User: The target is a LysM peptidoglycan-binding domain-containing protein from Bryobacterales, possibly just one domain of it: MPTLDDFKKKYESVLELIPKNNVRLDHLHVANEKLVMTGAAPSEKIRNKVWNQIKAVDPIFADLQCEIAIDSSLPEPIRTYTVVAGDSLWRIAQNHYGNGALYPKIIAANPGKLKDDKSVIHPGDVLAVPED

The starting binder is a nanobody: QVQLVESGGGLVQAGGSLKVSCAASGRNTVFAAMAWFRQAPGKEREFVSGIGISDKTYYADSVKGRFTISRDNTKNTVSLQMDSLKPEDTAVYYCAAVRLVSGGRFLESSFEYWGQGTQVTVSS

This is the structural model for those sequences.
Amino acid sequence: MPTLDDFKKKYESVLELIPKNNVRLDHLHVANEKLVMTGAAPSEKIRNKVWNQIKAVDPIFADLQCEIAIDSSLPEPIRTYTVVAGDSLWRIAQNHYGNGALYPKIIAANPGKLKDDKSVIHPGDVLAVPED
Amino acid sequence: QVQLVESGGGLVQAGGSLKVSCAASGRNTVFAAMAWFRQAPGKEREFVSGIGISDKTYYADSVKGRFTISRDNTKNTVSLQMDSLKPEDTAVYYCAAVRLVSGGRFLESSFEYWGQGTQVTVSS
Repeated sequence: MPTLDDFKKKYESVLELIPKNNVRLDHLHVANEKLVMTGAAPSEKIRNKVWNQIKAVDPIFADLQCEIAIDSSLPEPIRTYTVVAGDSLWRIAQNHYGNGALYPKIIAANPGKLKDDKSVIHPGDVLAVPED
Repeated sequence: QVQLVESGGGLVQAGGSLKVSCAASGRNTVFAAMAWFRQAPGKEREFVSGIGISDKTYYADSVKGRFTISRDNTKNTVSLQMDSLKPEDTAVYYCAAVRLVSGGRFLESSFEYWGQGTQVTVSS
């Protein structure tokens, strides 16, 4: 009998994609020898991204009962960057946008973590880095 | 209505081991992540270890190789096995959880639910 641990191993890449894309899960358990996975995605594009990953794991997915609704109140995922030693906001902007002077976009995207251009970042901080 | 309750804290001599556990109760909610944080007297609360929905585990550098986080999916509990304990591990250990984690490392500000904490004291 497959367990939840067995299914988490099989569908690991799907489960890792879910929080990265702001997909909310409401149910994640085993029933009738299938993984039951229900939740909501912020957009149809994100829902399709999850389904594409499911099919990449197992194109038949006979062992999965999955329903993903659309809930537009969920925030769209934002590209993120994990700060490493030696980073500055300017350098992060230079690497991501090709223009370090665009670092105010990063500040604006991280309210509550970054206040102004004097804010200090530390290795391990996860910053939203909006796309151009 | 989610409640997190820590247990298993106590006093232990340096070099010893201790296991702390966190039980989630109330409405059943799938968490994107659960984590352990700790706060020593006079210091900021810091990340210790975390576990994602895929059961992938994460550790602060200061505890890697000594601490092991695990989840019992049948009991909705998360445990932290702490081996080779040092006096600097003395702290109140907090369990934390969040339903939605965007892109992330286990930043304290991202966590929605917190336990009351359990004291771990390591004597020399």

Where do they meet?

Model: The structures and outcomes here are all computed predictions, and no binding has been measured. Numbering runs sequentially along each chain, without an antibody scheme.

The site spans helices and a neighbouring strand. The binder's Ile53, in CDR2, sits in a hydrophobic patch around target Leu15, Leu25 and Leu28. Binder Asp55 and the framework's Asn73 meet target Lys8, while CDR1 and CDR3 reach the strand.

User: Is complex formation favoured or disfavoured by changing the binder's Leu100 to Asp?

Model: Strongly disfavoured, the prediction says. This CDR3 leucine rests against target Asn22 and Pro75, whereas the aspartate variant has no reliable placement. A short, charged side chain probably cannot replace that packing.

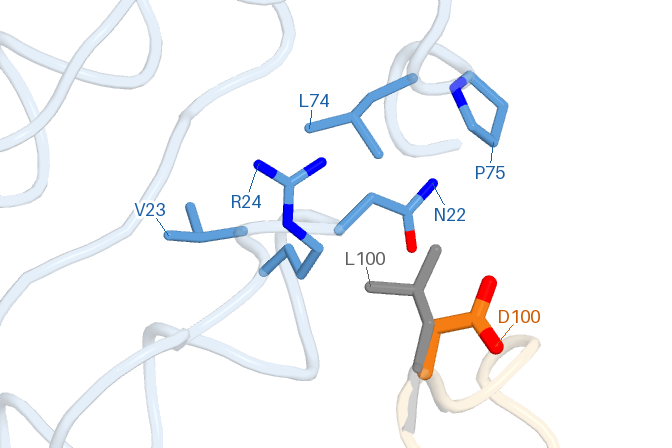
Leu100 to Asp, overlaid on the earlier pose near target Asn22 and Pro75, with the old side chain gray, the new one orange and target residues blue. In every panel, a dashed line is a polar contact in that particular model; only those that persist from model to model count as bonds in the text.

User: Does Ile53 to Arg bring stronger binding than the best design so far?

Model: No, predicted binding weakens sharply. Isoleucine touches target Leu15, Pro19, Leu25 and Leu28, and its backbone hydrogen-bonds to target Lys8. No convincing complex emerges with arginine, whose long, charged side chain likely suits this greasy patch poorly.

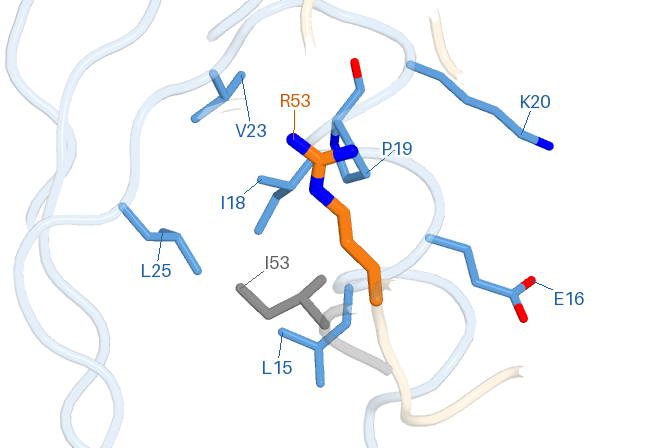
Ile53 to Arg, overlaid on the earlier pose near target Leu15, Pro19 and Leu25.

User: True or false: the Asp55 to Asn design binds less tightly than the best so far.

Model: True, it is predicted to bind far less tightly. In CDR2, Asp55 lies against target Lys8 and forms a salt bridge with it, despite the nearby negative charge of target Asp5. Neutral asparagine leaves the pose uncertain, suggesting that the bridge outweighs the repulsion.

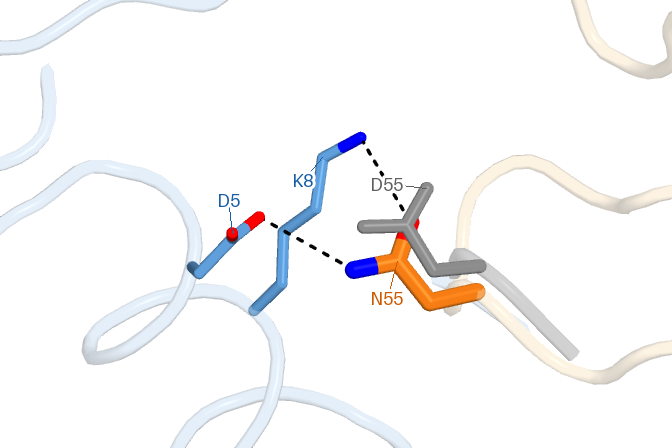
Asp55 to Asn, beside target Asp5 and Lys8.

User: Would Ile53 to Phe be a step backward?

Model: Yes, modelled binding worsens greatly. Isoleucine's fit among the target leucines gives way to an unresolved arrangement. Phenylalanine is hydrophobic too, but its rigid ring may be too bulky.

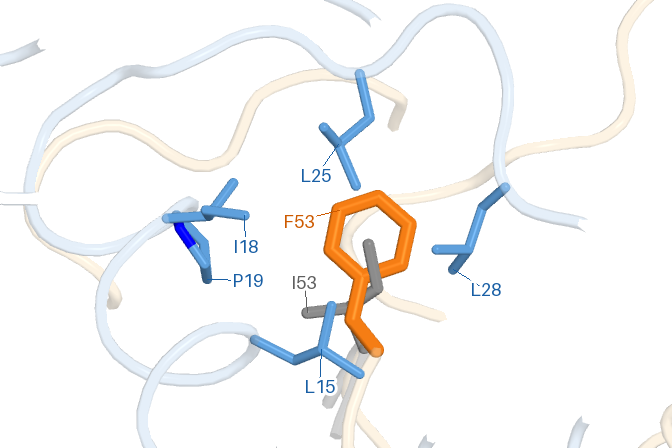
Ile53 to Phe, among target Leu15, Ile18, Pro19, Leu25 and Leu28.

User: Would Arg99 to Trp bind better or worse than the best design so far?

Model: Much worse, by prediction. This CDR3 arginine forms a salt bridge with target Asp26, hydrogen-bonds to the backbone of target Leu25 and leans on the like-charged target Arg24. Tryptophan yields no trustworthy pose, perhaps because its double ring is hard to accommodate.

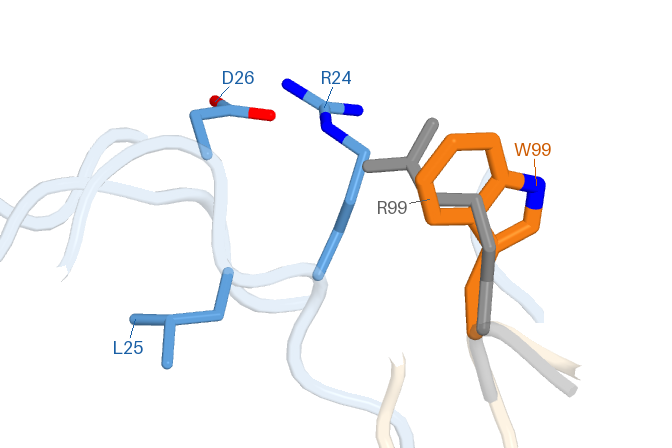
Arg99 to Trp, beside target Arg24, Leu25 and Asp26.

User: Does Ile53 to Val favour or disfavour the complex?

Model: It disfavours it in the prediction, though less severely than arginine or phenylalanine. The binder's placement becomes doubtful. One carbon smaller than isoleucine, valine may underfill the target's leucine patch.

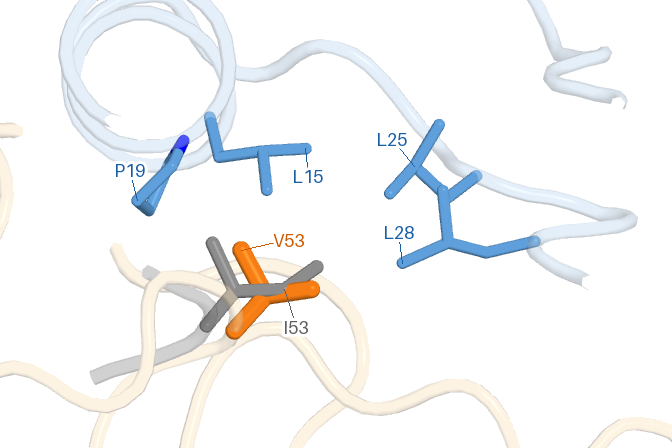
Ile53 to Val, with target Leu15, Pro19, Leu25 and Leu28.

User: Does Val30 to Ser strengthen binding?

Model: No, computed binding is much weaker. Val30, in CDR1, nestles against target Leu25 and His27, and with serine no dependable pose remains. A small polar group probably offers too little nonpolar surface.

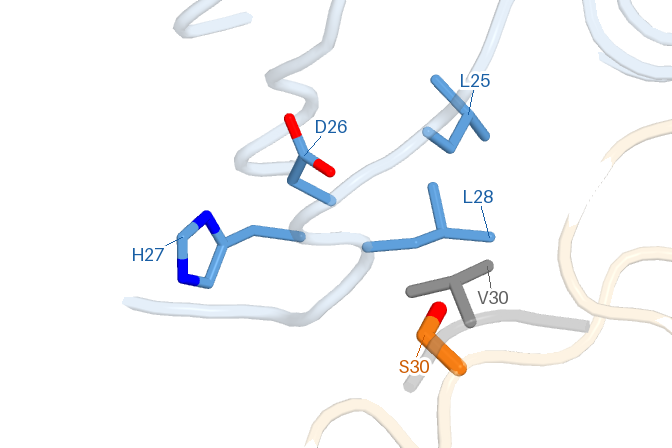
Val30 to Ser, overlaid on the earlier pose near target Leu25 and His27.

User: True or false: Val30 to Pro binds less tightly than the best design so far.

Model: True, expected binding is far looser. Valine's contacts with the target strand have no clear replacement, since the complex is uncertain. Proline is nonpolar, but it constrains the backbone and may reshape CDR1.

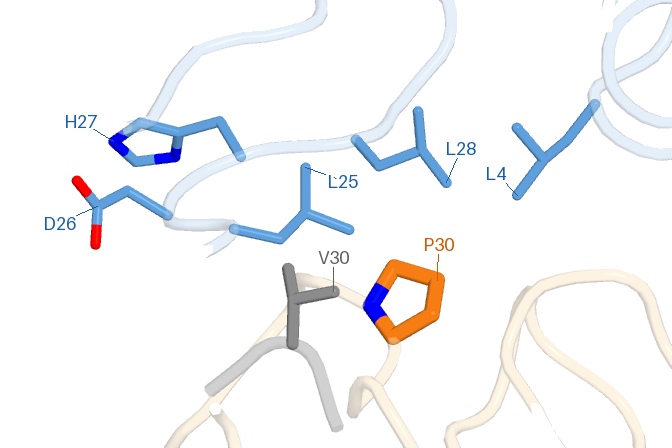
Val30 to Pro, near target Leu4, Leu25, His27 and Leu28.

User: Would Arg105 to Glu set this binder back?

Model: No, the prediction is more like standing still. Neither residue at this CDR3 position keeps a lasting contact with the target, which may be why reversing the charge is tolerated. Binder Arg99 loses its hydrogen bond to the backbone of target Leu25, at no evident cost. The edit is not kept, and the starting sequence remains the best design so far.

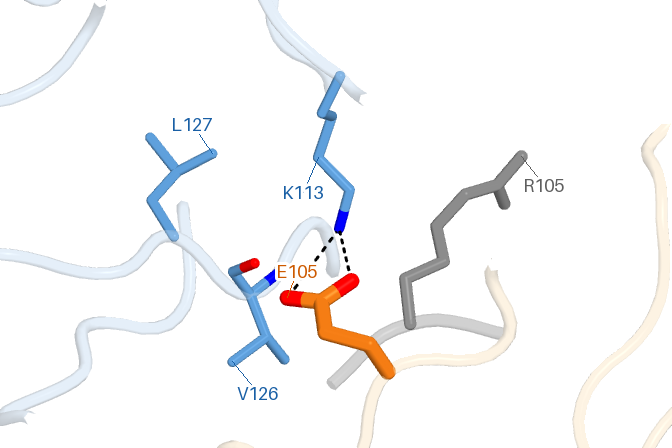
Arg105 to Glu, with the old binder overlaid on the new pose and target Lys113, Val126 and Leu127 drawn.

User: Would Val30 to Ala bind better or worse?

Model: Far worse, as modelled, with no settled pose. Alanine's lone methyl group probably cannot reach target Leu25 and His27 as valine does, so size seems to matter alongside hydrophobicity.

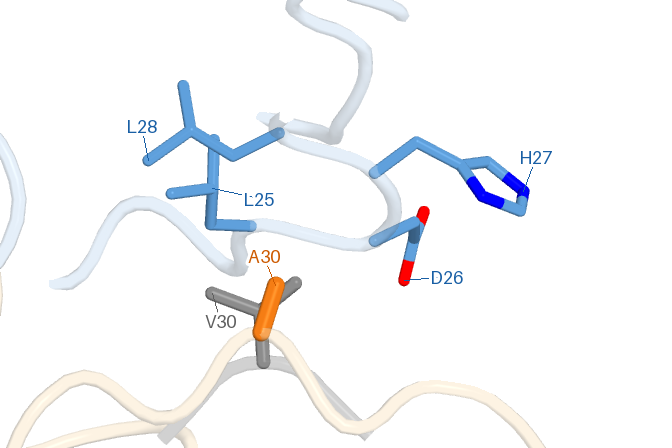
Val30 to Ala, beside target Leu25, Asp26, His27 and Leu28.

User: Is complex formation favoured or disfavoured by Ser54 to Glu?

Model: Heavily disfavoured in the prediction. This CDR2 serine only grazes target Glu12, Leu15 and Glu16, and the glutamate design cannot be placed with confidence. Extra bulk and negative charge beside two target glutamates plausibly cause crowding and repulsion.

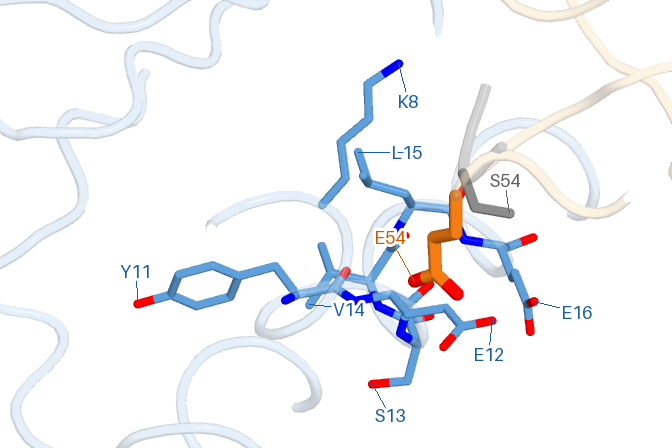
Ser54 to Glu, overlaid on the earlier pose near target Glu12, Leu15 and Glu16.

User: Does Arg99 to Tyr give stronger binding than the best design so far?

Model: Yes, stronger binding is predicted, and the edit is carried forward. Arginine's contacts disappear, including the salt bridge to target Asp26, and tyrosine makes no persistent ones itself. Instead, binder Asn28 gains a hydrogen bond to the backbone of target Leu25, and binder Leu100 now meets target Arg24. Removing a positive charge near that arginine may let the loops settle, though tryptophan's result shows that removal alone is insufficient.

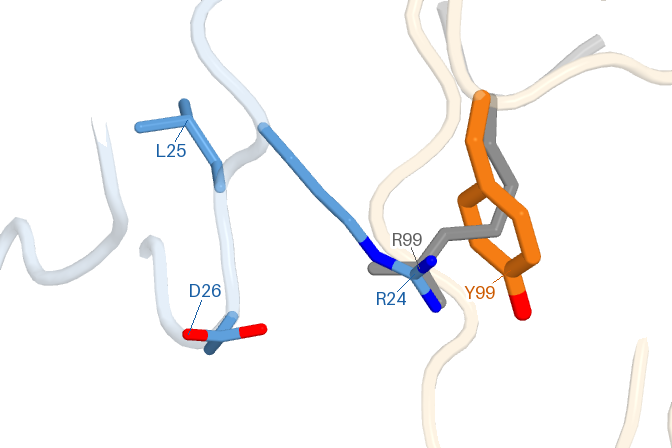
Arg99 to Tyr, beside target Arg24, Leu25 and Asp26.

User: True or false: Tyr99 to Glu loosens binding relative to that design.

Model: True, predicted binding falls steeply, so tyrosine stays. The contacts do not explain this: tyrosine has no steady partner to lose, and glutamate gives no credible pose. Offering target Arg24 an opposite charge is apparently not enough.

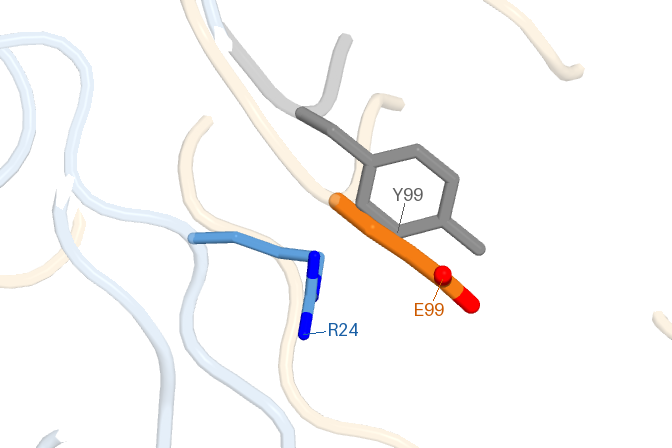
Tyr99 to Glu, with target Arg24.

User: Would Ile53 to Pro be a step backward?

Model: Yes, a large one in computed binding, and the binder's position becomes unclear. Proline probably covers less of the leucine patch, and its ring may disturb the backbone that hydrogen-bonds to target Lys8.

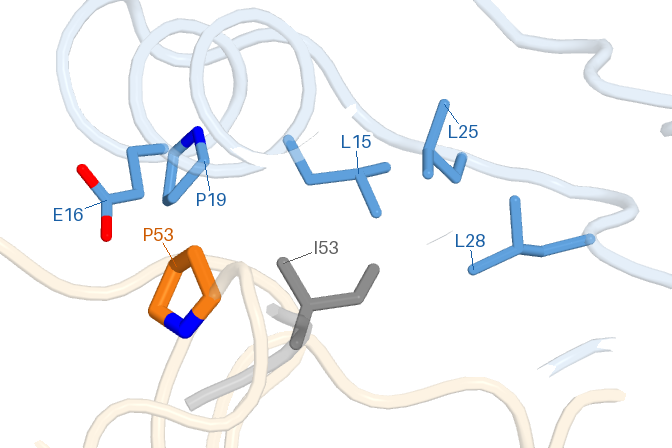
Ile53 to Pro, overlaid on the earlier pose near target Leu15, Pro19, Leu25 and Leu28.

User: Would Ile53 to Leu bind better or worse than the best design so far?

Model: Better, according to the prediction, and the edit is kept. Leucine retains the backbone hydrogen bond to target Lys8 and the contacts with target Leu15, Leu25 and Leu28, while exchanging target Pro19 for Ile18. It matches isoleucine in size but branches farther from the backbone, which seems to fit this patch better.

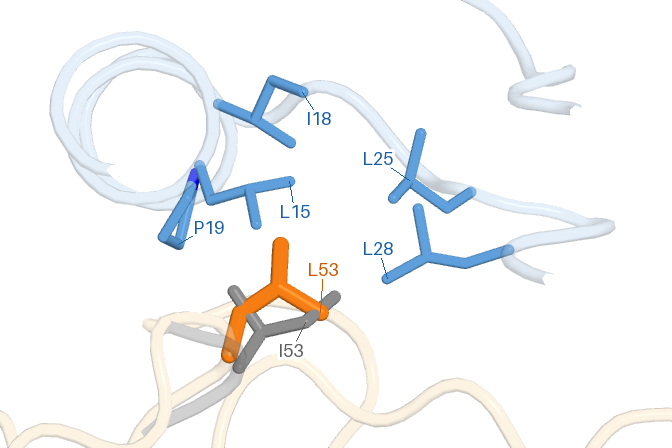
Ile53 to Leu, among target Leu15, Ile18, Pro19, Leu25 and Leu28.

User: Which design is best overall?

Model: The one combining Arg99 to Tyr and Ile53 to Leu: QVQLVESGGGLVQAGGSLKVSCAASGRNTVFAAMAWFRQAPGKEREFVSGIGLSDKTYYADSVKGRFTISRDNTKNTVSLQMDSLKPEDTAVYYCAAVYLVSGGRFLESSFEYWGQGTQVTVSS

It is predicted to bind far better than the start, with moderate confidence in the modelled interface.

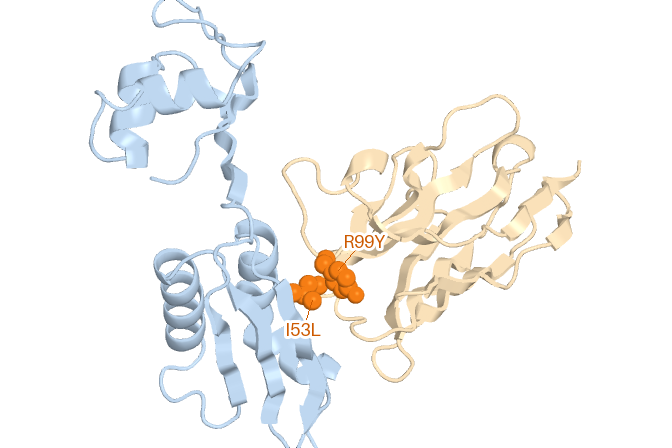
The final complex, with the target pale blue, the binder pale orange, and binder Leu53 and Tyr99 as orange spheres.

User: What does this target want from a binder?

Model: The predictions favour well-fitted aliphatic side chains: binder Leu53 in the hydrophobic patch, Val30 against target Leu25, His27 and Leu28, and Leu100 against target Asn22 and Arg24. They also favour a negative Asp55 for target Lys8, a small Ser54 against target Leu15, and tyrosine at binder position 99, whose benefit appears indirect. Binder Asn28 hydrogen-bonds to the target strand and binder Asn73 to target Asp5 and Lys8, though no edit tests either.

In the binder, the predictions argue against shrinking Val30 or Leu53, proline at either position, arginine or phenylalanine at 53, neutralising Asp55, tryptophan at 99, and acidic side chains at 54, 99 or 100.